# Substitutions in an antibody Fv against a secreted protein

The target was a secreted protein with this sequence: MSIHTRPWRLPLAALLLGLSGAALAHNPICECEEVQAGEIRCKGGFSDGSGAPGVTLDVIGYDEQILVPGKLGADSTLTFKRPDGEFYVLFDAGPGHVVEIDHADIAAP

The starting Fv, numbered sequentially along each chain, was: VH: QVQLVQSGAEVKKPGSSVKVSCKASGYGPFMGLISWVRQAPGQGLEYLGYILSVKGWINYNEKFKGRVTITADKSTSTAYMELSSLRSEDTAVYYCARNFVSTIYEGWFAVWGQGTMVTVSS VL: DVVMTQSPLSLPVTLGQPASISCRSSQSLLDSDGNNYLNWFQQRPGQSPRRLIYKASNRASGVPDRFSGSGSGTDFTLKISRVEAEDVGVYYCMQDLQLPLTFGQGTKLEIK

All structures and outcomes were computed rather than measured, with each effect judged by comparing predicted interfaces.

## CDR-H1 and CDR-L1

The first step, VH F30R, was disfavored by the calculation. In CDR-H1, the phenylalanine had rested against target Y62, Y88, E100 and D102, whereas the arginine variant could not be placed reliably. The nearby acids might seem to invite a positive charge, but a flat ring probably suited the target's tyrosines better. VH F30 was kept.

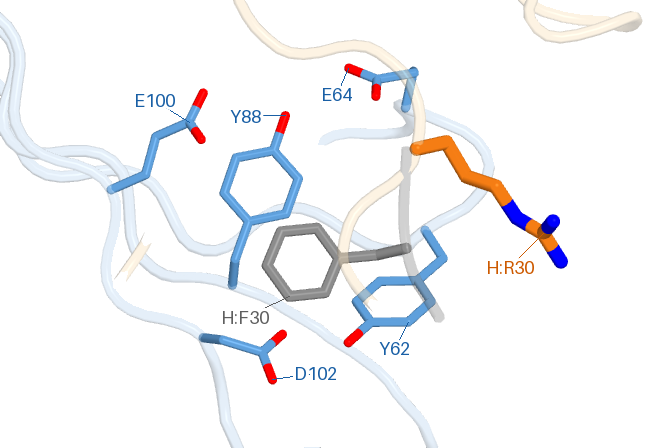
VH F30R is shown with the old side chain in gray, the new one in orange, and target Y62, Y88, E100 and D102 in blue. Only one of the repeated predictions is pictured each time, with dashes for its possible hydrogen bonds; the discussion ignores those that don't recur across predictions.

Next, VH F30Y/L33E came out ahead in the prediction and became the best design so far. The tyrosine kept the phenylalanine's neighbors and added a hydrogen bond to target E100. Farther along CDR-H1, VH E33 bonded to target E100 through its backbone, just as the leucine had. The new hydroxyl offered a tempting explanation, but the substitutions arrived together, so neither could be credited alone.

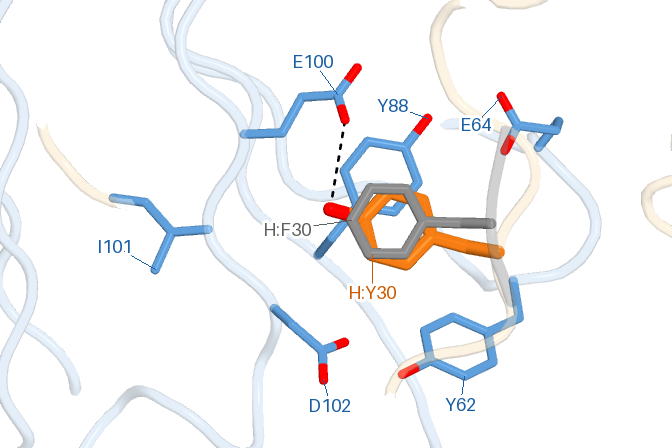
VH F30Y is shown among target Y62, E64, Y88, E100, I101 and D102.

With VL N35I, in CDR-L1, predicted binding was stronger, and the substitution was carried forward. The asparagine had only grazed target N27, and the isoleucine only grazed target S47. More changed around it: VL Y37 settled against target A25 and hydrogen-bonded to the backbone of target H26. Meanwhile, VL K55 lost its bond to target N27, and VH V54 left target I66. The benefit may therefore have been indirect, arising from how the loop sat.

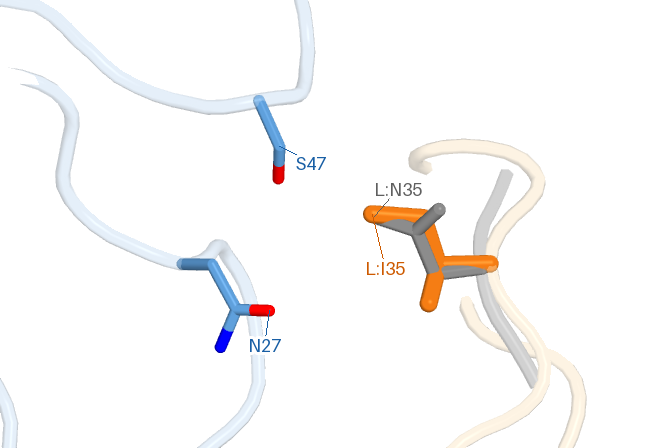
VL N35I is shown near target N27 and S47, with the old binder overlaid on the new pose.

## Across the VH loops

The pair VH S53F/V101I was predicted to be harmful and was dropped. In CDR-H2, the serine had lacked a steady partner, while the phenylalanine reached target E64. In CDR-H3, the valine had brushed target E100, while the isoleucine lay against target V99. However, VH K55 lost its packing against target L90 and D92, as did VH Y27 against target A104. The added bulk may have displaced more useful contacts, though the cost could not be assigned to either substitution.

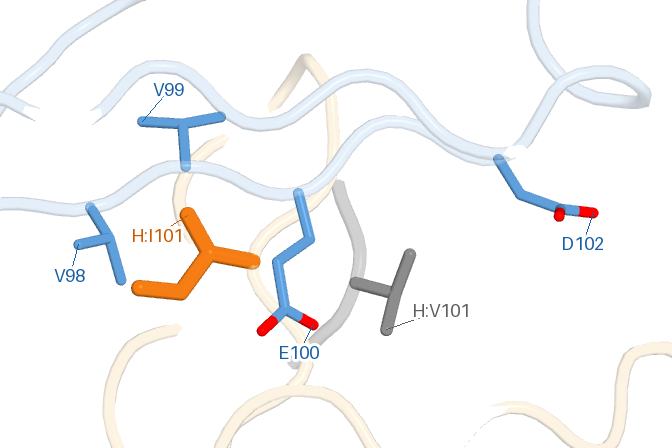
VH V101I is shown beside target V98, V99, E100 and D102.

VH Y105I, in CDR-H3, left the prediction about level with the best design so far. The tyrosine had leaned on target N27 and P28. The isoleucine found no lasting contact, although VL D33 gained one with target S47, which perhaps compensated. The tyrosine stayed.

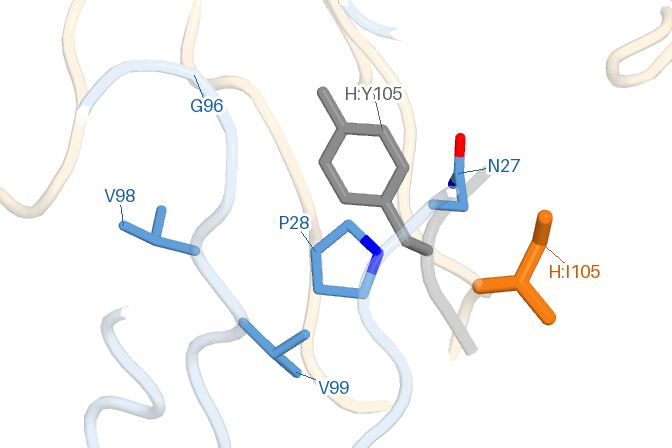
VH Y105I is shown with target N27, P28, G96, V98 and V99.

Back in CDR-H1, VH G32S came out behind in the prediction and was set aside. The glycine's backbone had hydrogen-bonded to target E64. The serine bonded to target E100 instead, and the backbone bond from VH E33 to that glutamate disappeared. Glycine allows backbone shapes that other residues adopt less easily, so even a small side chain may have disturbed the loop's fit.

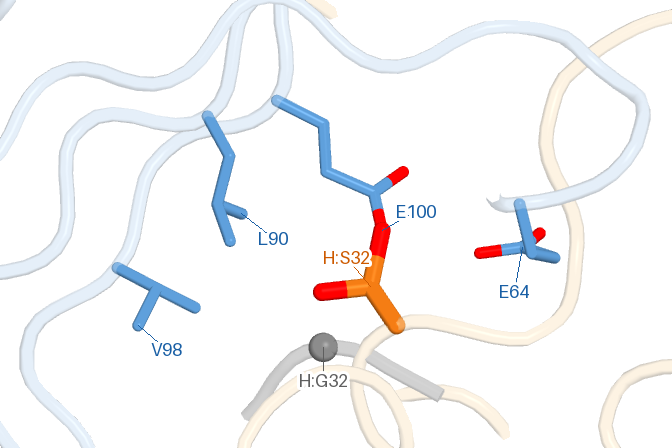
VH G32S is shown near target E64, L90, V98 and E100.

The calculation was indifferent to VH S102R. This CDR-H3 serine had skimmed target V99, E100 and I101, whereas the arginine formed a salt bridge with target D105. Such a bridge can yield little when it must pay for shedding water and restraining a long side chain, and that may have applied here. The substitution was not adopted.

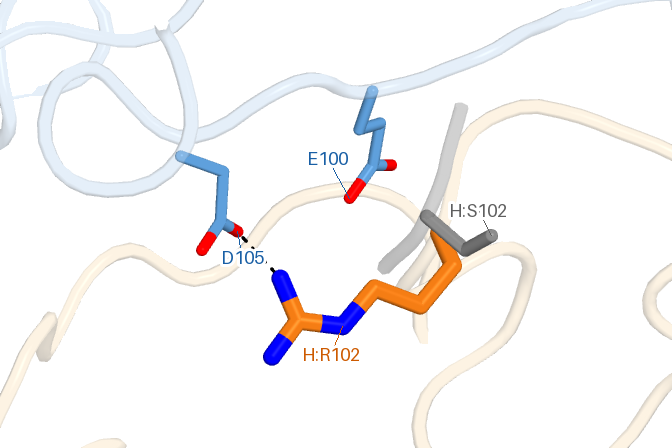
VH S102R is shown with target E100 and D105.

## CDR-L1 and CDR-H3 along the target's N-terminal half

The step VL I35L was favored by the calculation and entered the best design so far. Like the isoleucine, the leucine made only glancing contact with target S47, so its own contacts did not explain the result. Elsewhere, VH V54 regained target I66 and VH Y105 came against target I29 and S47, while VH M31 lost a backbone bond to target E64. Leucine branches farther from the backbone than isoleucine, which may have let the neighboring loops settle differently.

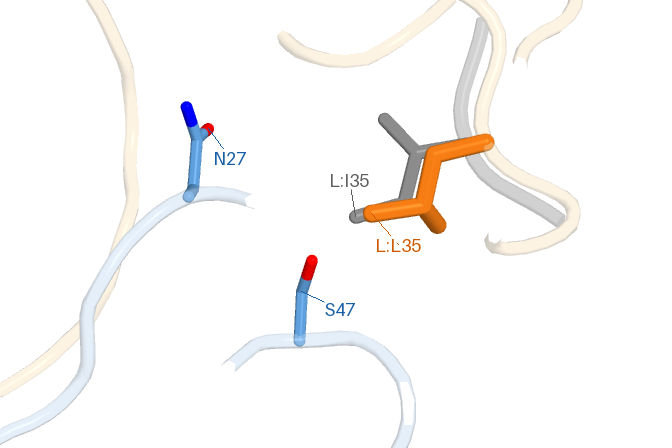
VL I35L is shown beside target N27 and S47.

VH T103S was predicted to be harmless but no help, so the threonine remained in CDR-H3. It had nestled against target C30, E31 and I101. The serine kept the contact with target E31 and made a backbone-to-backbone hydrogen bond with target C30. Bonds also appeared from the VH M31 backbone to target E64 and from VH Y50 to the backbone of target G96. These gains may simply have balanced the lost packing.

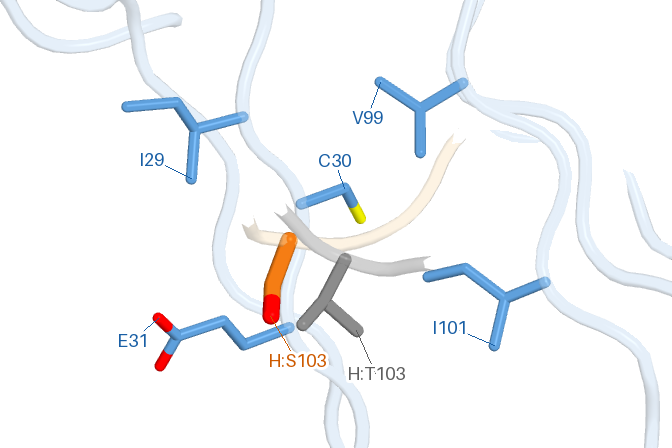
VH T103S is shown with target I29, C30, E31, V99 and I101.

## Charged and hydrophobic contacts of VH

Predicted binding was far weaker with VH K55T, which was discarded. The CDR-H2 lysine had formed salt bridges with target D58 and D92 while lying along target L90 and D92. The threonine variant gave no trustworthy placement. A short, neutral side chain presumably could neither reach the aspartates nor offset their charge.

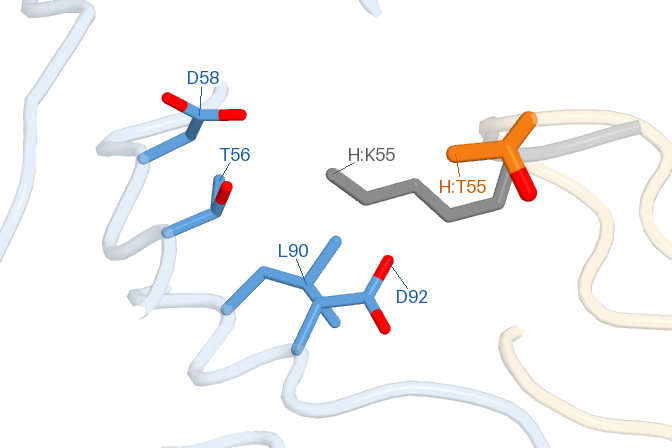
VH K55T is shown near target T56, D58, L90 and D92.

In CDR-H1, VH Y30K was disfavored by the calculation. The tyrosine had sat against target Y62, Y88, E100 and D102, but the lysine merely brushed target E64. VH Y27 and P29 took over parts of the vacated surface. At the same time, VH E33 lost its backbone bond to target E100, and VH K55 and W57 parted from target L90 and V98, respectively. Together with the earlier arginine, this suggested that the site preferred an aromatic ring to a flexible cation. The tyrosine was retained.

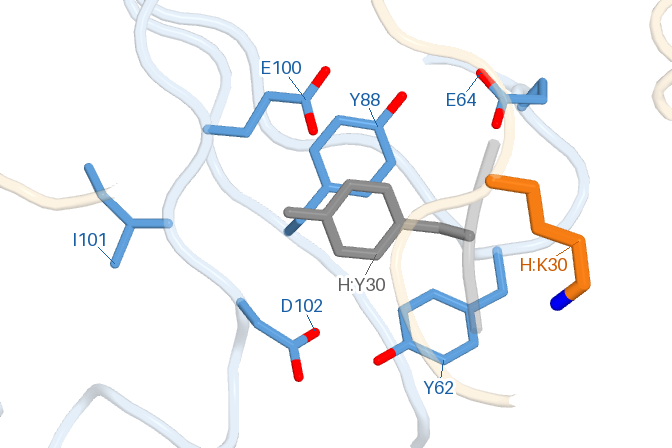
VH Y30K is shown among target Y62, E64, Y88, E100 and D102.

VH Y105A fell behind the best design so far in the prediction and was not kept. By this point the CDR-H3 tyrosine touched target N27, I29 and S47. The alanine instead lay against target P28 and bonded to it backbone to backbone. VH M31 gained a backbone bond to target E64, while the bond from VL K55 to target N27, which had re-formed, was lost. Since isoleucine had been tolerated here, hydrophobic bulk may have mattered more than the ring itself, although that comparison predated VL I35L.

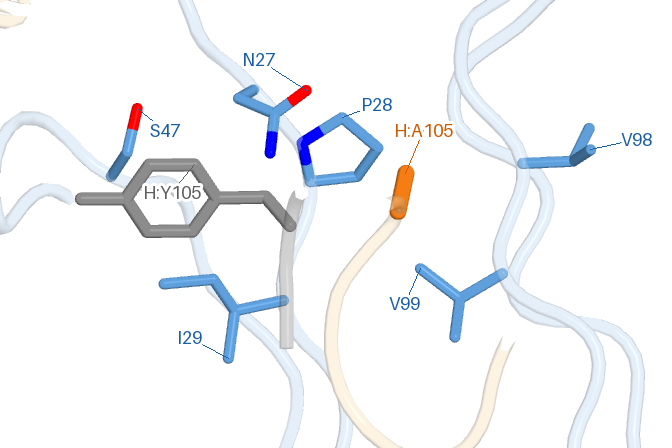
VH Y105A is shown with target N27, P28, I29 and S47.

VH K55R was predicted to be helpful and was carried forward. The arginine preserved the salt bridges to target D58 and D92 and the contact with target L90. Around it in CDR-H2, VH L52 met target V98, VH S53 hydrogen-bonded to target E64, and VH V54 moved against the same glutamate. In exchange, VH M31 left target E64, VH V54 left target I66, and framework residue VH S77 lost its bond to the target Y62 backbone. Arginine's broad charged group may have spanned the aspartates more comfortably than lysine's amine. Set beside the threonine result, this pointed to a need for reach and positive charge.

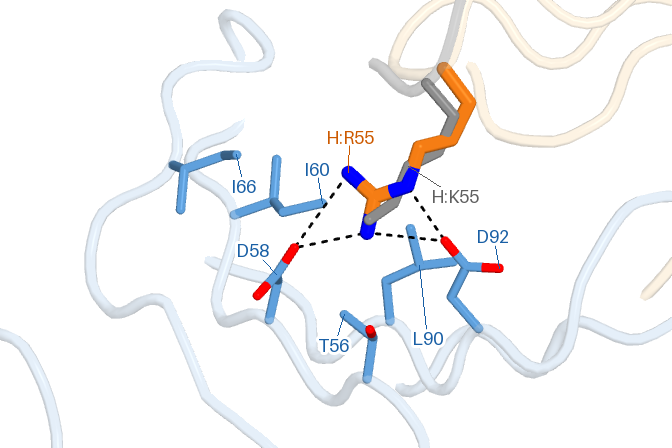
VH K55R is shown with target T56, D58, I60, I66, L90 and D92.

With VH I104K, predicted binding was essentially unchanged. The CDR-H3 isoleucine had rested on target I29, while the lysine had no consistent partner, suggesting that this hydrophobic contact contributed little. The isoleucine was left in place.

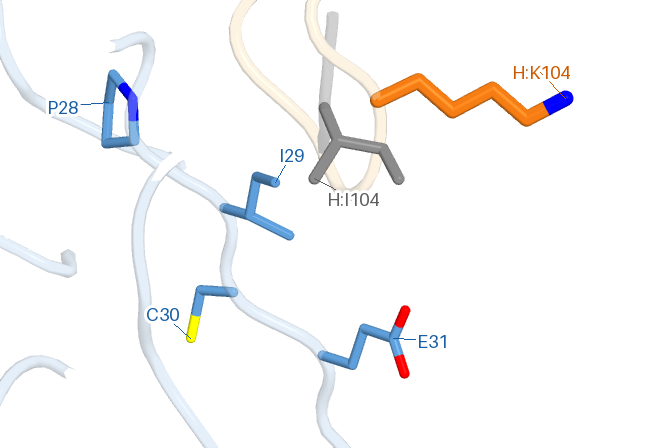
VH I104K is shown beside target P28, I29, C30 and E31.

## The whole interface

The best design overall carried VH F30Y/L33E/K55R and VL N35L. It came out far ahead of the start in the prediction, and its interface was modelled with moderate confidence.

Its sequence was: VH: QVQLVQSGAEVKKPGSSVKVSCKASGYGPYMGEISWVRQAPGQGLEYLGYILSVRGWINYNEKFKGRVTITADKSTSTAYMELSSLRSEDTAVYYCARNFVSTIYEGWFAVWGQGTMVTVSS VL: DVVMTQSPLSLPVTLGQPASISCRSSQSLLDSDGLNYLNWFQQRPGQSPRRLIYKASNRASGVPDRFSGSGSGTDFTLKISRVEAEDVGVYYCMQDLQLPLTFGQGTKLEIK

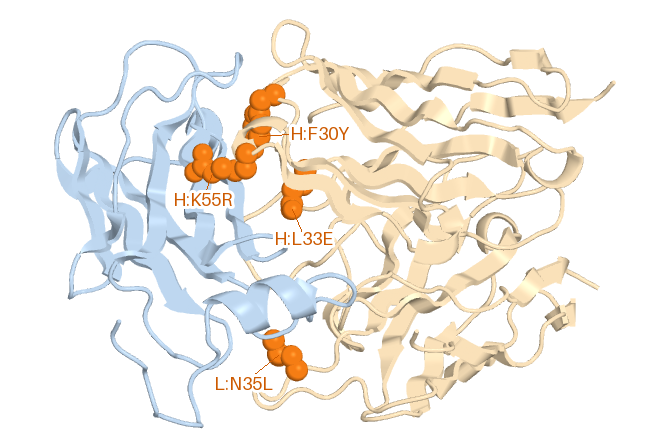
The final complex is shown with the target in pale blue, the binder in pale orange, and side chains that differ from the start as orange spheres.

Above all, the predictions favored a long, positive side chain at VH 55, facing target D58 and D92, with arginine ahead of lysine. They also favored an aromatic ring at VH 30, against target Y62, Y88, E100 and D102, where tyrosine did best in combination with VH E33. Glycine was preferred at VH 32, and a bulky side chain at VH 105. At VL 35, leucine led isoleucine, which led asparagine, apparently through indirect effects.

The calculations argued against a short, neutral residue at VH 55, a cation at VH 30, serine at VH 32, alanine at VH 105, and enlarging VH 53 and 101 together. VH 102, 103 and 104 each tolerated the substitution tried without benefiting. A new salt bridge or hydrogen bond was not enough to ensure stronger predicted binding, and every favored design kept both the CDR-H1 ring and the CDR-H2 charge.